The starting design was an antibody Fv set against a DUF2849 domain-containing protein from Alphaproteobacteria.

Target sequence: MVVKVLTANRLIDGQAVWLGADGSWQETINGALVARHAEAVSALEDAGKVAAKANLVVDVNLIDVEERDEGLYPIRLRERIRLSGPTIITLGQSFLKQAS

Starting design: VH: QVQLQQSDAELVKPGASVKISCKASGYTFTGYLIHWVKQKPEQGLEWIGYIFPMNSITKYNEKFKGKATLTADKSSSTAYMQLNSLTSEDSAVYFCKMYELEYWGQGTTLTVSS VL: DIVMTQSQKFMSTSLGNRVSVTCKASQNVEIYVAWFQQKPGQSPKTLIYSADRRNSGVPDRFTGSGSGTDFTLTINNVQSEDLAEYFCQQGLVPPATFGGGTKLEIK

In silico complex, binder last:
């Protein structure tokens, strides 16, 4: 079943994030709030606009995902890459672990 | 377990206002729309509107604009519907409903009588 | 507004029979139809959403079918606890609208 979640990039560090049910932006898609109906999709869009206006996030997008046994699976490849893609902070942490 | 617990039945006079509550438990209140539905025995069911508690954005059936006002209190996980300028046509059972998980409140009976 | 018409206000049947409750939309609502059961003195209970998807905890003797404008709730092997009123609702085009209901009686 294809459903929608709201994703963005956090302004302060560029981290890929997904909007959770508690109104927080989650760093994994597993906590994302799922919208199954047009009214819920509209509510997610509005929440994204509010967050972008408040300079919390950029590049706000609704994306299509499948609900699978192992979790939410984005339909588009670029969104699947974003699940595990590095940020500047993540890359820095990786370099530090290698140096140690 | 999800519960939507509504306030008790109300008996009020024409011209008054009433505020019906819908207290949610067992899920993350902010994440899901709360819908309100009116039921009269011979006139069936009518959708009043919804509120998204995360940001308090509301949508109303045009028929109920000016009659109903929807609010939500995140700290108490409670949605409210205020009905203004009551007439006998407002006598009904009112339900709250959490849309995504298909849970209904038990209903609140409003009787408007002179 | 989209009008949802349930042409039969009352239906009567016997235990174990199969009954079908119909609902017509005044325009194409795709698959966005839900069915509710309401027993006397109780709140509605969602049986079917998205035309043919059974809600959690609903017995498999309840089935939904249809798309576009014509929708059917079928109750197989009718039980005494199925004495209720059944409503359809469209959720595609605001305002969401309900059918007038069909009361099922069991002889």

All structures and binding outcomes described here were computer predictions, not measurements. Residues are numbered sequentially along each chain, without an antibody numbering scheme.

The heavy chain supplied most of the interface. In CDR-H1, Thr30 and Gly31 hydrogen-bonded to the backbone of target Ala21, Thr28 lay against the same loop, and Tyr32 met target Leu33. Heavy-chain Leu33, Tyr50, Phe52 and Ile57 lined a target helix at Glu39, Ala43 and Asp46, while heavy-chain Met54 covered target Leu19, Ala21 and Gly23. In CDR-H3, Tyr99 rested on target His37 and Glu100 formed a salt bridge with target Arg36. Light-chain Arg53 reached target Met1.

## Mutant 1

Judged against the starting design, heavy-chain F52M and S56D with light-chain R53Y conferred improved predicted binding. Heavy-chain Met52 only grazed target Ala43, which heavy-chain Leu33 now contacted, and heavy-chain position 56 remained without a stable partner. Light-chain Tyr53 kept the contact with target Met1, plausibly offering that greasy side chain a better surface than arginine had. Heavy-chain Glu100 gained contacts with target Ala35 and His37, while heavy-chain Met54 lost target Ala21. No single edit could be credited, and all three were carried forward as the running best.

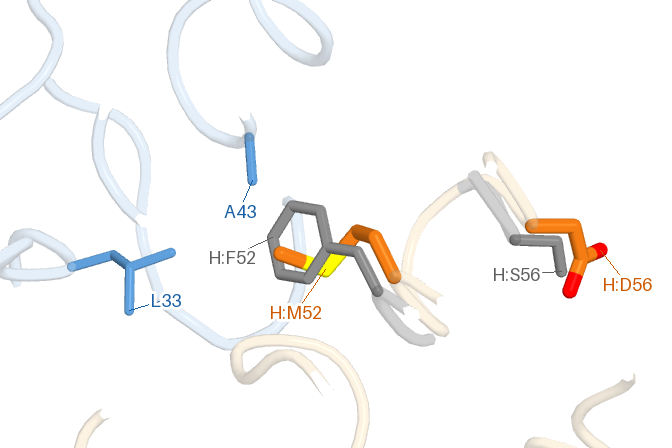
Heavy-chain F52M and S56D near target Leu33 and Ala43, with old side chains in gray, new ones in orange and target residues in blue. Here and below, any dashes link polar atoms that lie close in one sampled model; a bond that most other predictions lack is treated as absent in the text.

## Mutant 2

With heavy-chain G31E and N55V and light-chain L92W, the complex was predicted to form much less readily. No reliable binding arrangement emerged. Heavy-chain Gly31 had bonded backbone to backbone with target Ala21, where a glutamate might crowd the loop or repel target Asp22. The other two positions had made only glancing contacts, but their edits could not be excluded as causes.

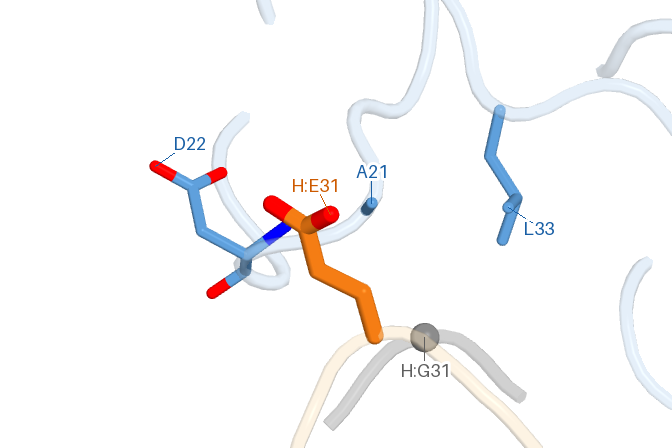
Heavy-chain G31E, overlaid on the earlier pose, beside target Ala21, Asp22 and Leu33.

## Mutant 3

When light-chain G91L was made, predicted binding went down sharply. This CDR-L3 glycine had only brushed target Ala38 and Glu39, and the mutant could not be placed with confidence. Such faint contacts did not explain the loss, though leucine may have disturbed the loop or the packing between the antibody's chains.

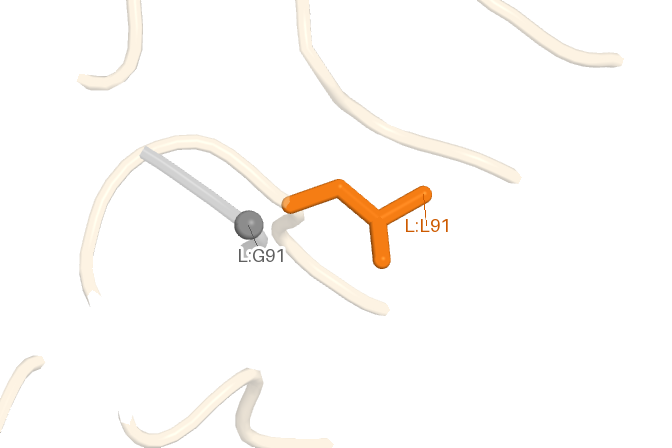
Light-chain G91L, with no target residue near enough to be shown.

## Mutant 4

Against the running best, light-chain Y49R conferred greatly diminished predicted binding. This framework tyrosine had lain against target Met1 and Arg36, and no dependable pose remained without it. Arginine removed the ring and would have put a positive charge near target Arg36, both plausible penalties.

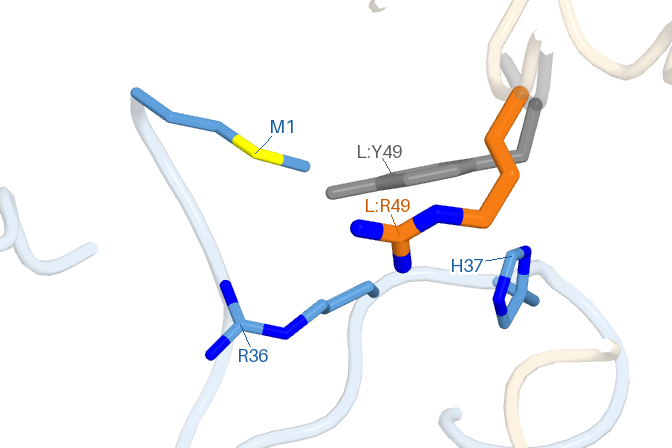
Light-chain Y49R, overlaid on the earlier pose, with target Met1, Arg36 and His37.

## Mutant 5

After heavy-chain M54L and N55K and light-chain Y49W, the modelled complex formed far less readily. Its geometry was uncertain. The edits put a branched side chain where heavy-chain Met54 had fitted over target Leu19 and Gly23, a long cation beside the target helix, and a larger ring by target Met1. Their effects could not be separated.

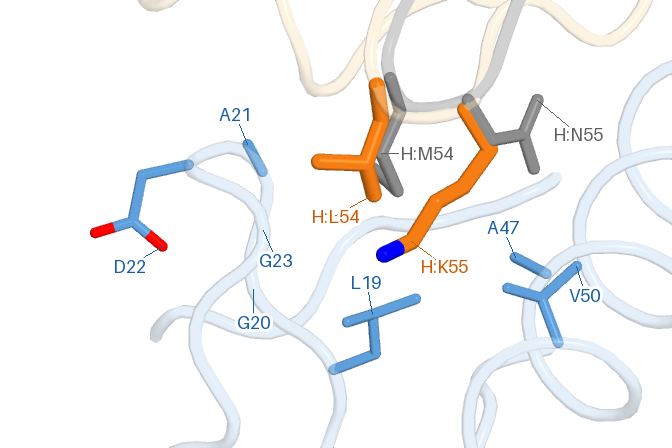
Heavy-chain M54L and N55K with target Leu19 through Gly23, Ala47 and Val50.

## Mutant 6

With heavy-chain N55R alone, predicted binding fell steeply. The asparagine had skimmed target Asp46, Ala47 and Val50. Although arginine might have paired with that aspartate, no credible pose was found, suggesting that the site lacked room or that CDR-H2 depended on a short residue for its shape.

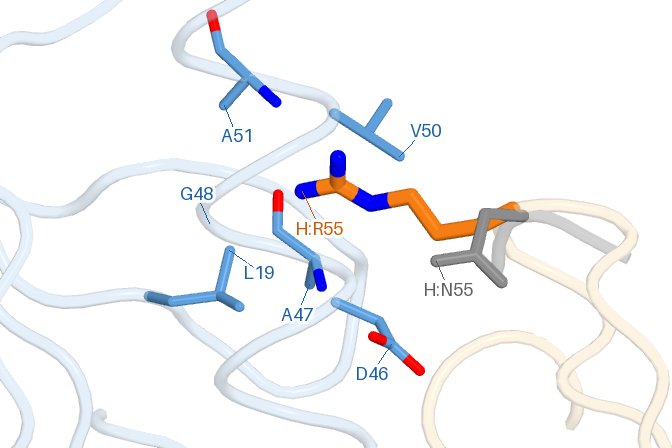
Heavy-chain N55R, overlaid on the earlier pose, near target Leu19, Asp46, Ala47 and Val50.

## Mutant 7

Light-chain Y53E conferred weaker predicted binding than the running best. Glutamate scarcely reached target Met1, and heavy-chain Glu100 lost its packing against target Ala35, Arg36 and His37. A charged carboxylate was probably a poor substitute for an aromatic face against methionine.

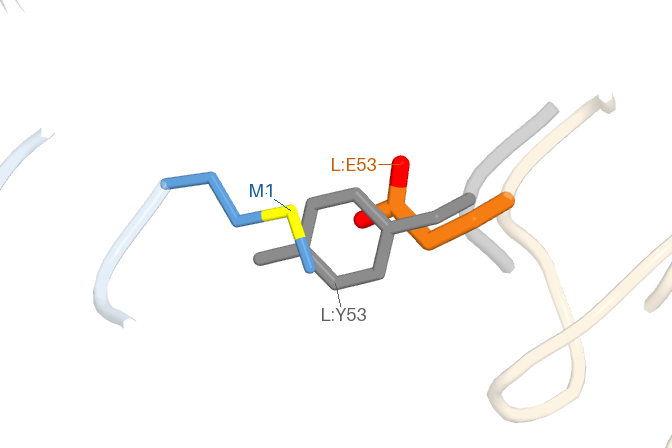
Light-chain Y53E beside target Met1.

## Mutant 8

Given heavy-chain G31W, the complex was expected to form much less readily. The mutant had no well-defined position on the target. Glycine had allowed the backbone to approach target Ala21 closely enough for a hydrogen bond, and a bulky indole probably obstructed that approach.

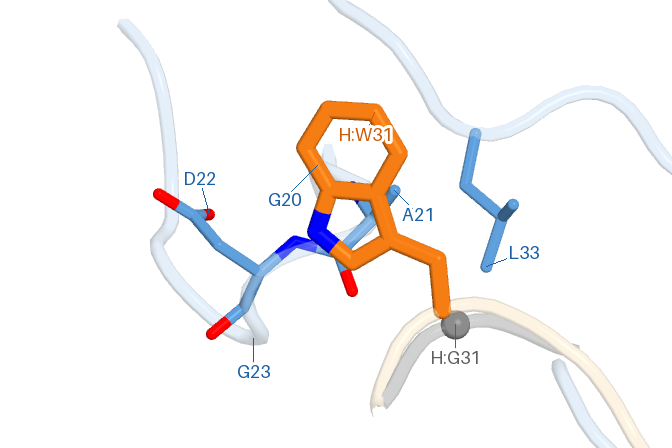
Heavy-chain G31W, overlaid on the earlier pose, with target Gly20 through Gly23 and Leu33.

## Mutant 9

When heavy-chain Y99S was introduced, predicted binding went up. The tyrosine had pressed against target His37 and Glu39, whereas the serine residue made a backbone hydrogen bond with target His37. Removing the ring may have let CDR-H3 settle closer to the target loop. This mutant became the running best.

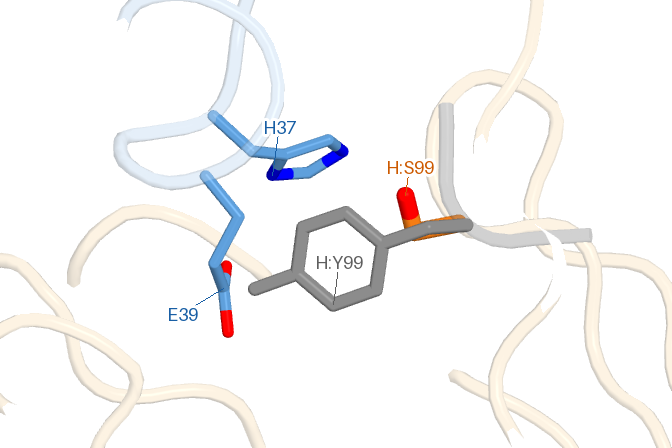
Heavy-chain Y99S with target His37 and Glu39.

## Mutant 10

Heavy-chain N55D with light-chain Y49H and G91S conferred essentially no change in predicted binding. Light-chain His49 retained the tyrosine's contacts, by then with target Met1 and His37. Heavy-chain Asp55 still grazed target Asp46 and Ala47, and light-chain Ser91 still grazed target Ala38 and Glu39. Keeping a ring at the framework position and small residues at the other two apparently preserved the fit. The edits were not retained.

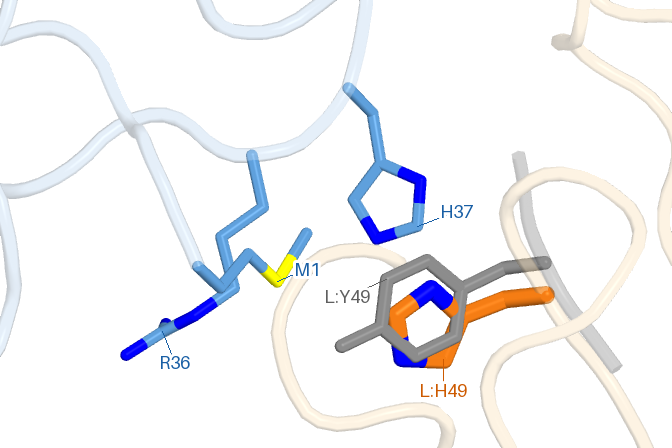
Light-chain Y49H with target Met1, Arg36 and His37.

## Mutant 11

With heavy-chain Y32R and S99L and light-chain L92P, the complex was predicted to form far less readily. Heavy-chain Arg32 still met target Leu33 but brought a like charge close to target Arg36. Heavy-chain Leu99 traded the backbone hydrogen bond for tyrosine-like packing on target His37 and Glu39. Light-chain Pro92 remained marginal, light-chain Tyr32 lost target Ala38, and heavy-chain Glu100 gained a hydrogen bond to target His37. Repulsion and renewed bulk were plausible causes, but neither was isolated.

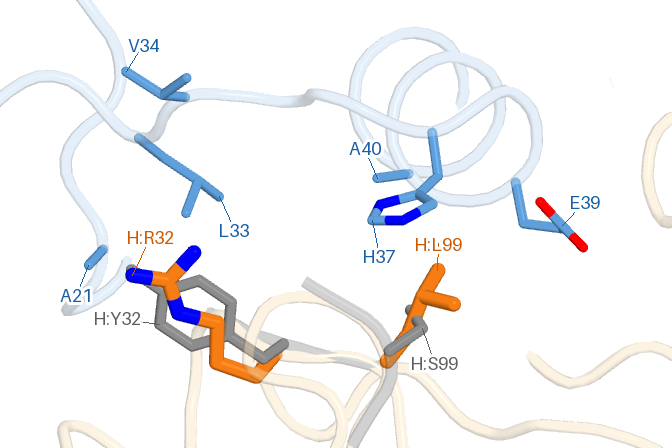
Heavy-chain Y32R and S99L among target Ala21, Leu33, Val34, His37, Glu39 and Ala40.

## Mutant 12

On making heavy-chain E100D, predicted binding stayed about where it was. Aspartate kept glutamate's contacts with target Ala35, Arg36, His37 and Ala40, including the hydrogen bonds to the target backbone, and added a salt bridge to target Arg36. Heavy-chain Glu102 came against target His37, but heavy-chain Ser99 lost its bond there. Gains and losses appeared to cancel, and the running best kept glutamate.

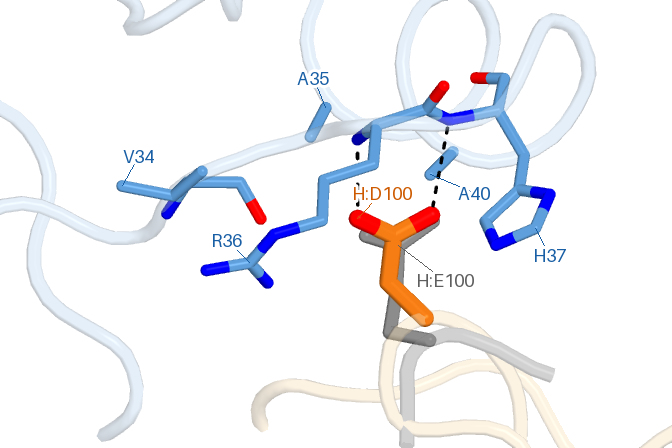
Heavy-chain E100D with target Val34 through His37 and Ala40.

## Mutant 13

Relative to the running best, heavy-chain G31F conferred much poorer computed binding. As with tryptophan, no trustworthy pose was obtained. This supported the inference that the backbone contact with target Ala21 left little space for a large side chain.

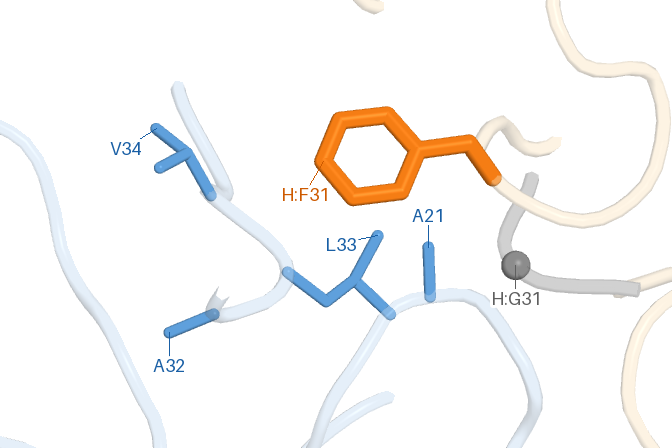
Heavy-chain G31F near target Ala21, Ala32, Leu33 and Val34.

## Mutant 14

After heavy-chain M52I and N55Y and light-chain Y53I, the complex was expected to form much less readily. The model could not settle on a pose. Both heavy-chain positions had lightly touched the target helix, where branching or a ring may have been hard to accommodate, and the light-chain edit removed the aromatic partner of target Met1. Any of these could have contributed.

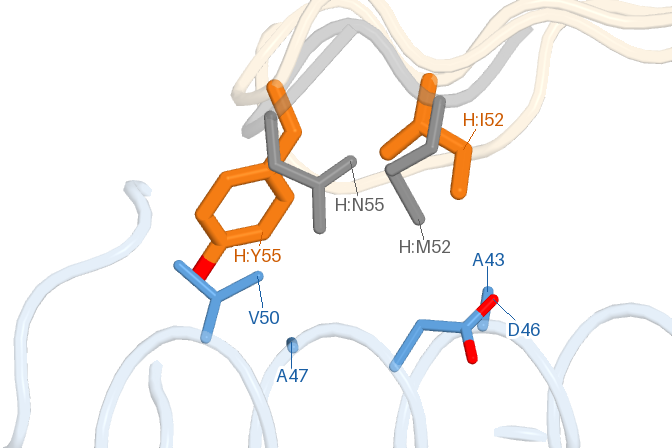
Heavy-chain N55Y and M52I along target Ala43, Asp46, Ala47 and Val50.

## Mutant 15

With light-chain Y49N, predicted binding went down. Asparagine kept contact with target His37 but lost target Met1. Heavy-chain Ser99 also lost its hydrogen bond, and a new salt bridge from heavy-chain Glu100 to target Arg36 did not compensate. The amide seemed too small to span both of the tyrosine's partners.

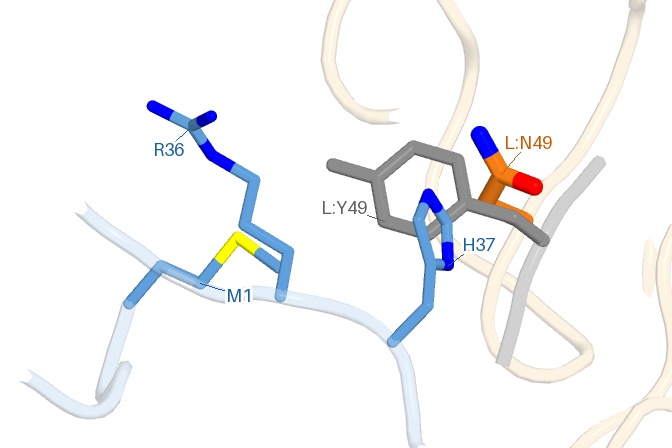
Light-chain Y49N with target Met1, Arg36 and His37.

## Mutant 16

Judged against the running best, heavy-chain Y50N conferred improved predicted binding. Asparagine largely gave up the tyrosine's contact with target Glu39, but heavy-chain Lys59 gained a hydrogen bond to target Ser42 and a salt bridge to target Asp46. Heavy-chain Glu100 formed a salt bridge with target Arg36 while releasing target His37 and Ala40. The smaller residue may have let the helix shift within the lysine's reach. The edit was carried forward.

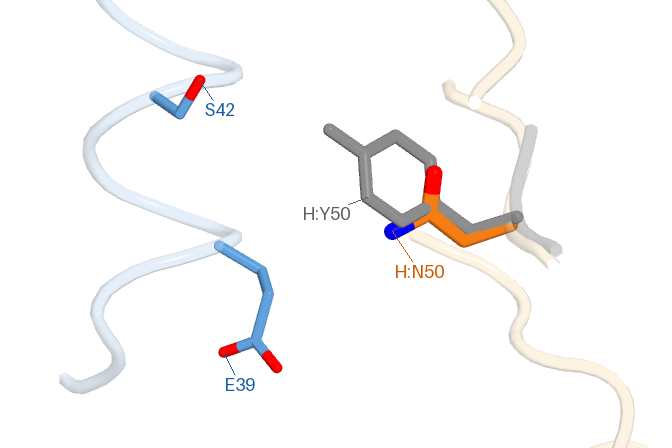
Heavy-chain Y50N with target Glu39 and Ser42.

## Mutant 17

With heavy-chain K59Y, S99T and E100N, the modelled complex formed far less readily. No convincing pose remained. The edits removed the charges that had paired with target Asp46 and Arg36, and added a branch at the residue bonded to target His37. Losing both salt bridges was a likely cause, although no edit was tested alone.

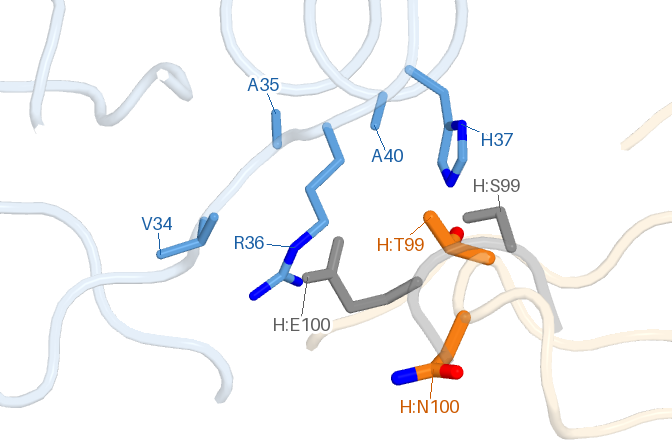
Heavy-chain E100N and S99T, overlaid on the earlier pose, with target Val34 through His37 and Ala40.

## The best design

Mutant 16 was the best overall, with a confidently modelled interface and far better predicted binding than the start. It carried heavy-chain Y50N, F52M, S56D and Y99S and light-chain R53Y.

Final design: VH: QVQLQQSDAELVKPGASVKISCKASGYTFTGYLIHWVKQKPEQGLEWIGNIMPMNDITKYNEKFKGKATLTADKSSSTAYMQLNSLTSEDSAVYFCKMSELEYWGQGTTLTVSS VL: DIVMTQSQKFMSTSLGNRVSVTCKASQNVEIYVAWFQQKPGQSPKTLIYSADYRNSGVPDRFTGSGSGTDFTLTINNVQSEDLAEYFCQQGLVPPATFGGGTKLEIK

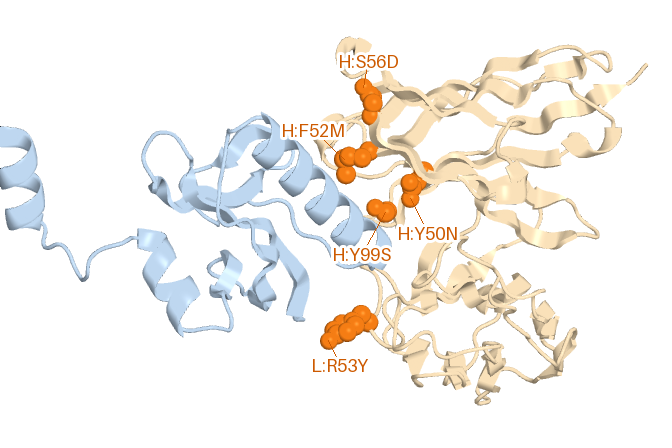
The final complex, with the target in pale blue, the binder in pale orange and side chains differing from the start as orange spheres.

## What the target wants

At the target's Ala21 loop, the predictions favored close backbone contact through heavy-chain Thr30 and Gly31, with no large side chain replacing the glycine. Heavy-chain Tyr32 and Met54 covered the neighboring nonpolar surface.

Around target Arg36 and His37, they favored an acid at heavy-chain 100, either glutamate or aspartate, and a small serine at heavy-chain 99. Target Met1 was best served by aromatic rings at light-chain 49 and 53. Histidine was tolerated at 49 in one combination, whereas arginine or asparagine there, or glutamate at 53, lowered predicted binding.

Along the target helix, the predictions favored asparagine over tyrosine at heavy-chain 50, with heavy-chain Leu33 and Ile57 providing packing and heavy-chain Lys59 pairing with target Asp46. They argued against positive charge near target Arg36, and against bulk at heavy-chain 55 and light-chain 91, even though those positions hardly touched the target.